# Fitting a helical minibinder to an EF-hand protein

How do you cover a greasy groove whose rim is lined with glutamates? Nonpolar side chains gain by escaping water, provided their shapes fit, while charged groups need either water or a partner. This is the problem posed by our target, an EF-hand domain-containing protein from Macrostomum lignano, possibly one domain of it. All structures and binding effects here are computed, and none comes from experiment.

Target sequence: MTDSLTEEQVAECKEVFALFDKQGVGQVPTESLGRLLRALGYNPSNREVQEMINQVASESGDVIDFTTFSDLVGKRLSAVSTSEDTLEEAFRALDRQLTGRLKAADLRVLLTNMGECLTEEEVEEMMQEAQVGPKGEFDYREFTRLVLSK

Starting binder, 66 residues in three helices: SEIEELIREAQREARRVRGNPRGRLIAFLPFVLLLAAREAEEQGDEEKPEEQLELARSFLERLRSQ

Computed backbone of the complex, before any changes:
Amino acid sequence: MTDSLTEEQVAECKEVFALFDKQGVGQVPTESLGRLLRALGYNPSNREVQEMINQVASESGDVIDFTTFSDLVGKRLSAVSTSEDTLEEAFRALDRQLTGRLKAADLRVLLTNMGECLTEEEVEEMMQEAQVGPKGEFDYREFTRLVLSK
Amino acid sequence: SEIEELIREAQREARRVRGNPRGRLIAFLPFVLLLAAREAEEQGDEEKPEEQLELARSFLERLRSQ
Repeated sequence: MTDSLTEEQVAECKEVFALFDKQGVGQVPTESLGRLLRALGYNPSNREVQEMINQVASESGDVIDFTTFSDLVGKRLSAVSTSEDTLEEAFRALDRQLTGRLKAADLRVLLTNMGECLTEEEVEEMMQEAQVGPKGEFDYREFTRLVLSK
Repeated sequence: SEIEELIREAQREARRVRGNPRGRLIAFLPFVLLLAAREAEEQGDEEKPEEQLELARSFLERLRSQ
């Protein structure tokens, strides 16, 4: 479990943990977990943070030590990697030519043919946030990392 | 089917978050996952659709919290 972090990642975790360990006793408040993760540069949702807090509180109480913190970071990176693989695979299923990119126009056609009637306007609004290239294409591997790492 | 139910739910959430740029960024991801799940079911794959459905549900929960 602890071996899922690189030495550089462990050093970053130590620096951040020390900022929140006000007493220098190797413990930080469990409720600070969201701030610790964001100080590392992660962007978990409030729901994800609360789930992590609830799990840790039931096991360790109202404080966490560095080993617990570093284990949580390692679990998040593993879970993010699994979710990245799943989403990338879904995009790849739509990328028939296996180019690593999708045209927004092609995705728009697929989305308007799903289920109930999404209007072309509704699909275009959703696609505005996904368009990243000058020719209406986006790199879905890069997009997946962006969406899941924030 | 479960995929069709999730598609309808994804449509409702996407419409609810129209005025929210962060919500729009996430809103099409359930549809991509559900398209892939439908494709995998048509090809007889029993394992992939479940993984994709679970992730789609996760994104829908994230949208609801927006």

Mutations are always in the binder. Each trial modifies the running best, initially the starting design, and is judged against it.

## The central helix and its flanks

Trial 1 is R24H/V32R/L35W/K48R. On binder helix 2, Arg24 pairs with target Glu129, Val32 rests on target Ala90 and Phe91, and Leu35 on target Leu94 and Met114. On helix 3, Lys48 pairs with target Glu89. How does the variant compare with the running best?

Prediction: It falls far short and is set aside. No reliable pose emerges, so there are no new contacts to read. Burying an arginine's charge among hydrophobic residues is one plausible cost.

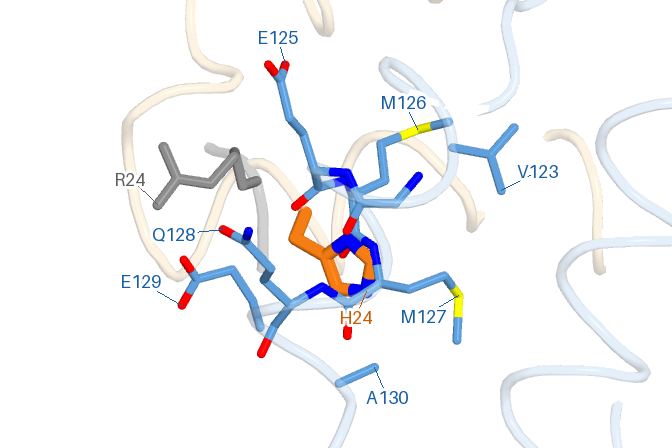
R24H near target Glu125 and Glu129, with the variant laid onto the earlier pose; in close-ups, old side chains are gray, new ones orange and target residues blue. The close-ups each come from a single predicted structure, whose polar contacts are dashed; the text counts only contacts that most of the models share.

Trial 2 is Q11V/L35I/R38M. Gln11, on binder helix 1, touches target Leu118, Leu35 lies against target Leu94 and Met114, and Arg38 grazes target Gly115. Does this make a better binder?

Prediction: No, it is about the same, and is not kept. Val11 retains its neighbour, Ile35 adds target Leu110, and Met38 brushes target Met114. These nonpolar replacements appear tolerated.

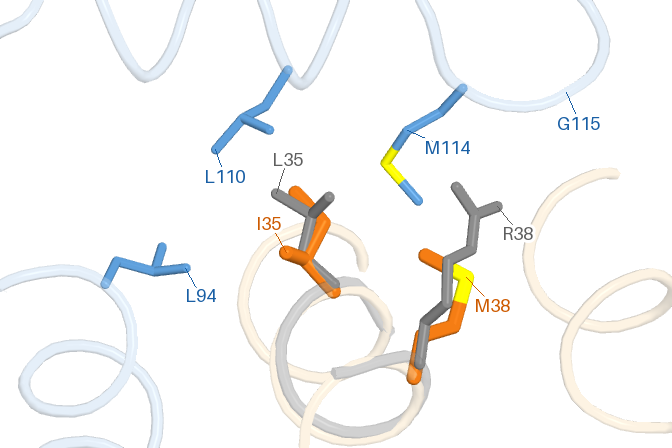
L35I and R38M beside target Leu94, Leu110, Met114 and Gly115.

Trial 3, Q11S/R15A/E51I, alters Gln11 beside target Leu118, and Arg15, which pairs with target Glu122 and hydrogen-bonds to the backbone of target Cys117. It also replaces binder Glu51, near the like charge of target Glu89. Is binding diminished?

Prediction: No, it is roughly undiminished, and the running best stays. Ser11 meets target Cys117, Ala15 loses both polar links, and Ile51 touches target Thr86. Either those links matter little or relief of repulsion offsets their loss.

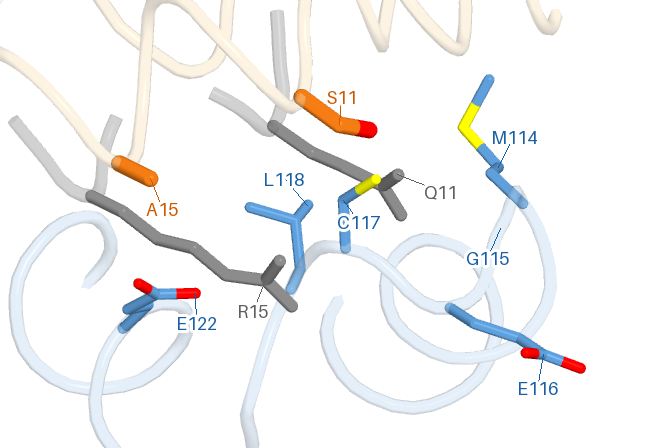
Q11S and R15A near target Cys117, Leu118 and Glu122.

Trial 4 is E4A/A14D/R24K/V32F. Binder Glu4 has no lasting contact, Ala14 skims target Met126, Arg24 lies along target Glu125 and Glu129, and Val32 meets target Ala90 and Phe91. What is the consequence for binding?

Prediction: Greatly reduced binding, so the variant is dropped. The model cannot place it with confidence. Asp14 would bring negative charge toward an acidic rim, and Phe32 adds considerable bulk; either could contribute.

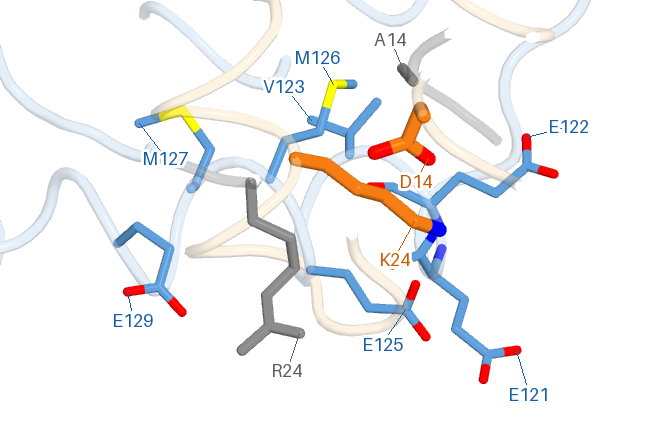
R24K and A14D, laid onto the earlier pose near target Glu122, Glu125, Met126 and Glu129.

## The floor of the groove

Trial 5 is R15K/F28L/V32M. Binder Arg15 bridges to target Glu122, and Val32 sits on target Ala90 and Phe91. Phe28 reaches deep among target Phe91, Leu107, Met126, Ala130 and Phe143. Does the change favour or disfavour binding?

Prediction: It disfavours binding and is not kept. Lys15 loses the salt bridge, Leu28 retains only target Phe143, and Met32 extends to target Leu94 and Leu107. The core seems to be repacked less well, though no single mutation can be blamed.

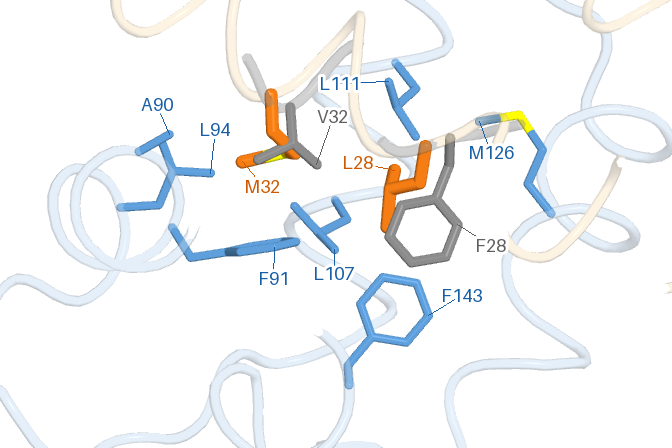
F28L and V32M among target Phe91, Leu94, Leu107 and Phe143.

Trial 6 is R15F/P21K/A27F/V32F. Binder Arg15 pairs with target Glu122, Pro21 hardly reaches target Glu129, Ala27 touches target Met126, and Val32 covers target Ala90 and Phe91. Would you anticipate weaker binding?

Prediction: Yes, weaker binding is anticipated, and the running best stands. Phe27 adds target Leu111, and Phe32 reaches as far as target Leu102 and Phe138. Yet binder Phe28 loses target Phe91, and the salt bridges from positions 15 and 18 disappear. The new rings may gain their contacts by displacing others.

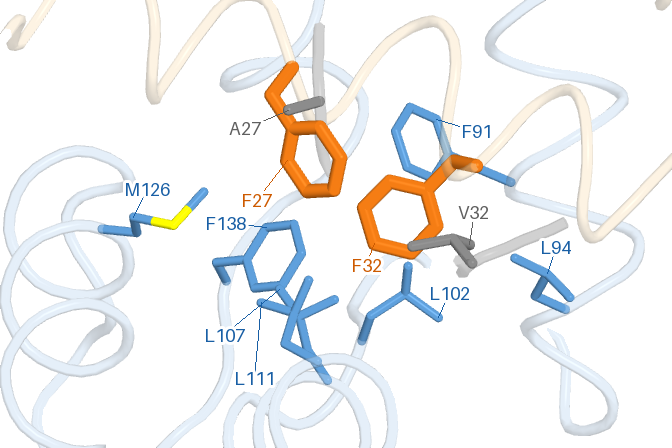
V32F and A27F among target Phe91, Leu102, Leu111, Met126 and Phe138.

Trial 7 is R22D/R24T/F28L. Binder Arg22 has no regular partner, Arg24 pairs with target Glu129, and Phe28 fills the hollow between target Phe91 and Met126. How does this measure up to the running best?

Prediction: It roughly matches it and is not adopted. Asp22 forms a salt bridge with target Lys150, Thr24 lies on target Met126 and Glu129, and Leu28 touches target Leu111 and Met126. Leucine at 28 is therefore not always costly; perhaps the other mutations compensate here.

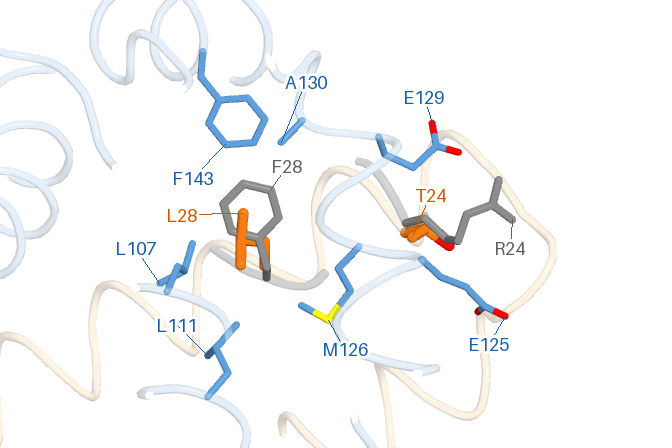
F28L and R24T near target Leu111, Met126 and Glu129.

Trial 8 is L25V/L35I/E61Q. Binder Leu25 contacts target Glu129 and Phe143, Leu35 contacts target Leu94 and Met114, and Glu61 pairs with target Arg47. Is this a better binder?

Prediction: No, it is much the same, so nothing carries forward. Val25 keeps both neighbours, Ile35 keeps only target Met114, and Gln61 hydrogen-bonds to the target's Glu51. The outlying salt bridge looks dispensable.

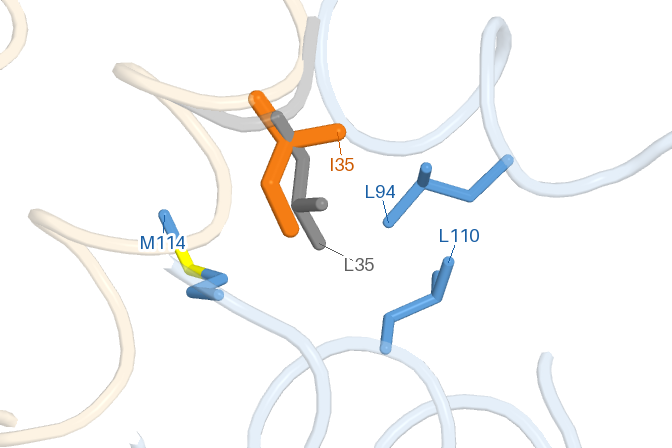
L35I beside target Leu94, Leu110 and Met114.

## The acidic rim and the groove wall

Trial 9 is R8H/R24E/L34R/E51T. Binder Arg8 makes no persistent contact, Arg24 bridges to target Glu129, Leu34 grazes target Met114, and Glu51 lies near target Glu89. Is binding diminished?

Prediction: Yes, severely, and the variant is discarded. It yields no trustworthy pose. Glu24 would face target Glu125 and Glu129, making repulsion a reasonable suspect among the four changes.

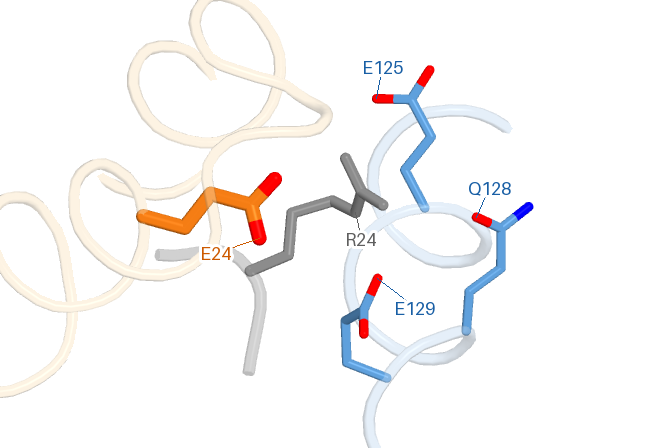
R24E, laid onto the earlier pose near target Glu125, Gln128 and Glu129.

Trial 10 is I7M/V32W/L35H. Binder Ile7 and Leu35 both lean on target Met114, while Val32 faces target Ala90 and Phe91. What does this do to binding?

Prediction: It reduces binding sharply, leaving the running best in place. The arrangement of the complex is uncertain. Tryptophan may be too large at 32, and histidine would bring polar atoms against a greasy wall.

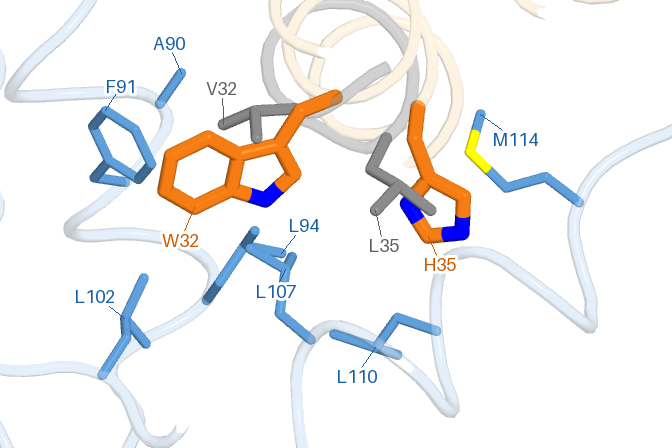
V32W and L35H, laid onto the earlier pose among target Phe91, Leu94, Leu110 and Met114.

## The outer helices and their neighbours

Trial 11 is Q11V/Q52F. Binder Gln11 touches target Leu118, and Gln52, on helix 3, only brushes target Thr86 and Ala90. Does the pair favour or disfavour binding?

Prediction: It favours binding and becomes the running best. Val11 stays on target Leu118, while Phe52 spreads over target Thr86, Glu89 and Ala90. Binder Glu39 also gains a salt bridge with target Arg96. Since Q11V appeared in a neutral trial, the ring covering a sparsely contacted patch is the likelier cause, although it is not tested alone.

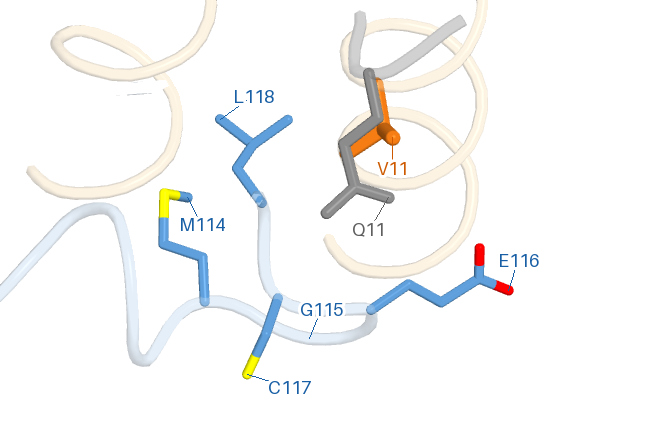
Q11V beside target Cys117 and Leu118.

Trial 12 is A27G/F28Y/L34V/L55I. Binder Ala27 and Leu34 skim target Met126 and Met114, respectively. Phe28 is enclosed by residues including target Phe91, Leu107 and Phe138, and Leu55 spans target Ser83, Thr86 and Leu87. Should we expect weaker binding?

Prediction: Yes, weaker binding is expected, and these mutations are left behind. Tyr28 loses those three neighbours, and Ile55 keeps only target Thr86, although Val34 settles onto target Met114. A hydroxyl may suit the oily hollow poorly, and glycine tends to loosen a helix.

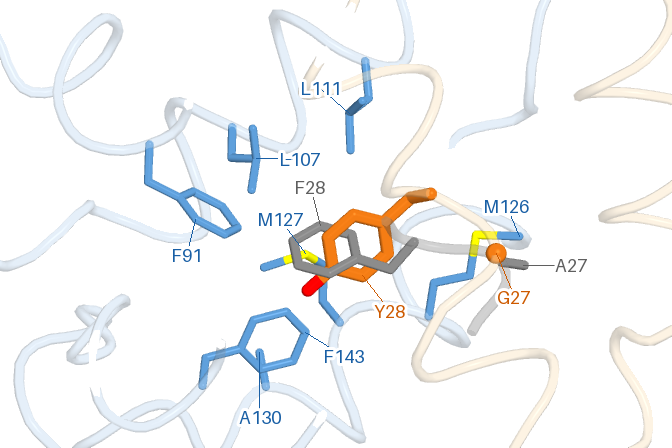
F28Y and A27G among target Phe91, Leu111, Met126 and Phe143.

Trial 13 is R8Y/E39K/L55Y. Binder Arg8 now touches target Glu116, Glu39 pairs with target Arg96, and Leu55 covers target Ser83, Thr86 and Leu87. How does the variant compare?

Prediction: It is about level with the running best, which stays. Tyr8 has no stable contact, Lys39 hydrogen-bonds to the backbone of target Ala93, and Tyr55 loses target Leu87. These edge positions seem forgiving, perhaps because water remains within reach.

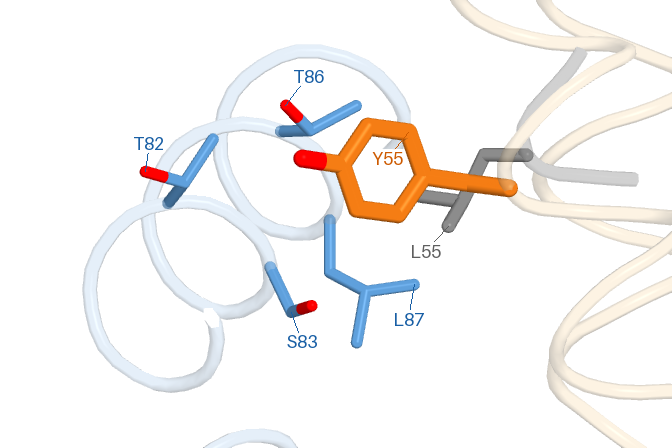
L55Y near target Ser83, Thr86 and Leu87.

## Along the face of helix 2

Trial 14 is R24S/V32I/L34M/L35I. Binder Arg24 engages target Glu125 and Glu129, and Val32 rests on target Ala90 and Phe91. Leu34 scarcely reaches target Met114, while Leu35 meets it along with target Leu94 and Leu110. Does this make a better binder?

Prediction: Yes, it does, and all four mutations carry forward. Ser24 and the backbone of binder Gly19 both hydrogen-bond to target Glu129. Ile32 reaches target Leu94, Met34 lies against target Met114, and Ile35 adds target Leu111. Modest nonpolar adjustments and short polar links plausibly give a closer fit, but the credit cannot be divided.

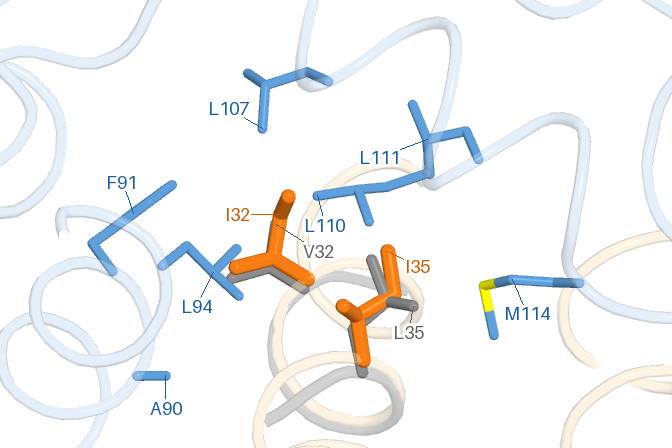
L35I and V32I among target Phe91, Leu94, Leu110, Leu111 and Met114.

Trial 15 is S24Y/A27L/I35F/K48F. Binder Ser24 hydrogen-bonds to target Glu129, Ala27 grazes target Met126, Ile35 nestles between target Leu94 and Met114, and Lys48 pairs with target Glu89. Is binding diminished?

Prediction: Yes, greatly, so the running best is retained. No dependable pose is found. Three enlargements along helix 2 may prevent it from seating, and phenylalanine cannot replace a salt bridge.

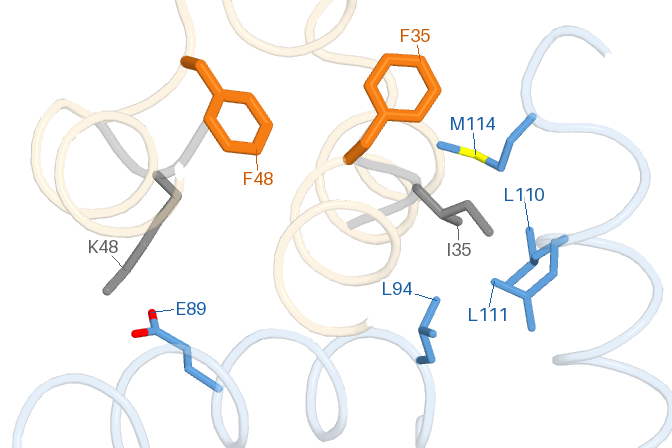
I35F and K48F, laid onto the earlier pose near target Glu89, Leu94 and Met114.

Trial 16 is I32L/F52I. Binder Ile32 contacts target Phe91 and Leu94, and Phe52 covers target Thr86, Glu89 and Ala90. What follows for binding?

Prediction: Much reduced binding, and the pair is rejected. Leu32 keeps only target Phe91, and Ile52 only target Ala90, despite some contacts gained elsewhere. Both replacements are hydrophobic, so shape and coverage probably matter at one or both positions.

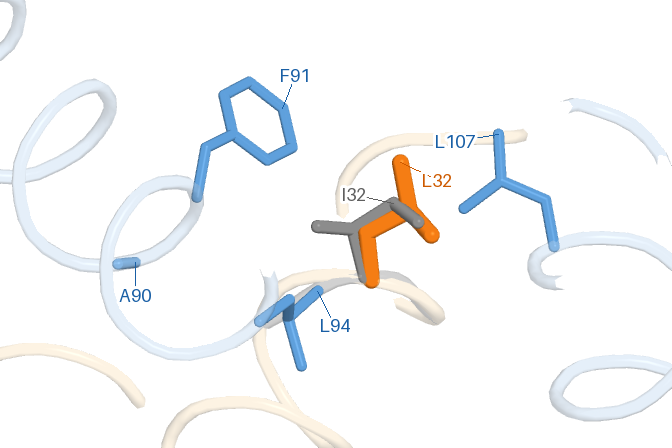
I32L beside target Ala90, Phe91, Leu94 and Leu107.

Trial 17 is L25I/E39I/P49A. Binder Leu25 touches target Ala130, Phe143 and Val147, Glu39 pairs with target Arg96, and Pro49 has no consistent target contact. Does this favour or disfavour binding?

Prediction: It favours binding and becomes the running best. Ile25 loses target Phe143, Ile39 gives up the salt bridge for glancing contacts, and Ala49 remains clear of the target. The contacts do not explain the gain; alanine might steady helix 3.

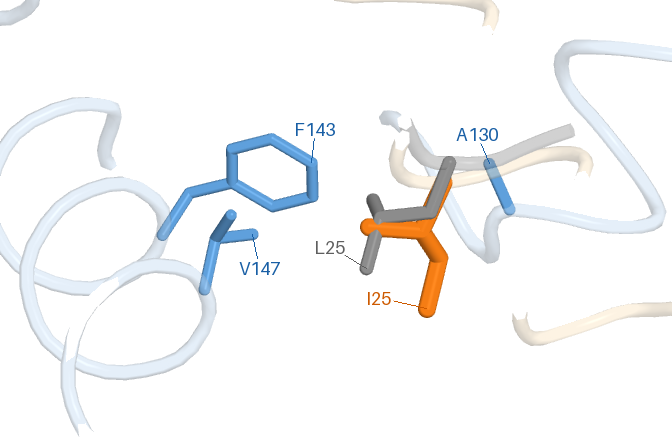
L25I near target Ala130, Phe143 and Val147.

## The whole interface

The best design overall combines trials 11, 14 and 17. It is predicted to bind far better than the start, with a confidently modelled interface.

Final sequence: SEIEELIREAVREARRVRGNPRGSIIAFLPFILMIAARIAEEQGDEEKAEEFLELARSFLERLRSQ

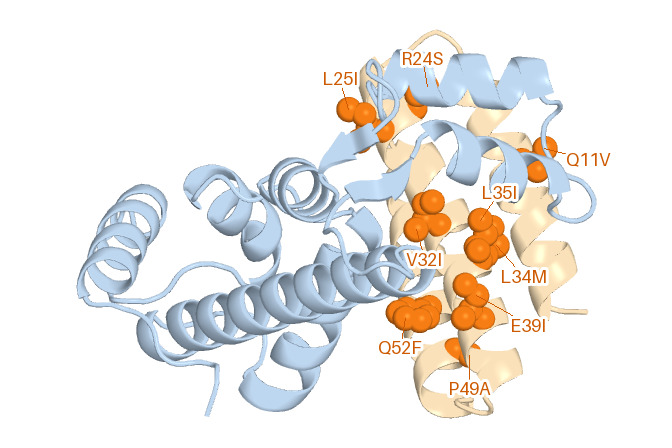
The final complex, with the target pale blue, the binder pale orange and side chains that differ from the start as orange spheres.

What does this target want? The predictions favour a hydrophobic face on binder helix 2, with Phe28 deep in the groove, Phe31 against target Leu111, Met114, Leu118 and Met126, and Ile25, Leu29 and Met34 alongside. At 32 and 35 they favour isoleucine, against target Phe91, Leu94 and Leu110. On helix 3, they favour Phe52 covering target Thr86, Glu89 and Ala90.

At the rim, the favoured design uses a small hydroxyl side chain at binder position 24 to meet target Glu129. It keeps Arg15, Arg18 and Lys48 opposite target glutamates, although several salt bridges could be lost without a net predicted penalty.

The predictions argue against rings or charges at 32 and 35, larger side chains at 27, and acids facing target Glu125 and Glu129. Each warning comes from mutations made in combination, so it is a guide rather than an isolated effect.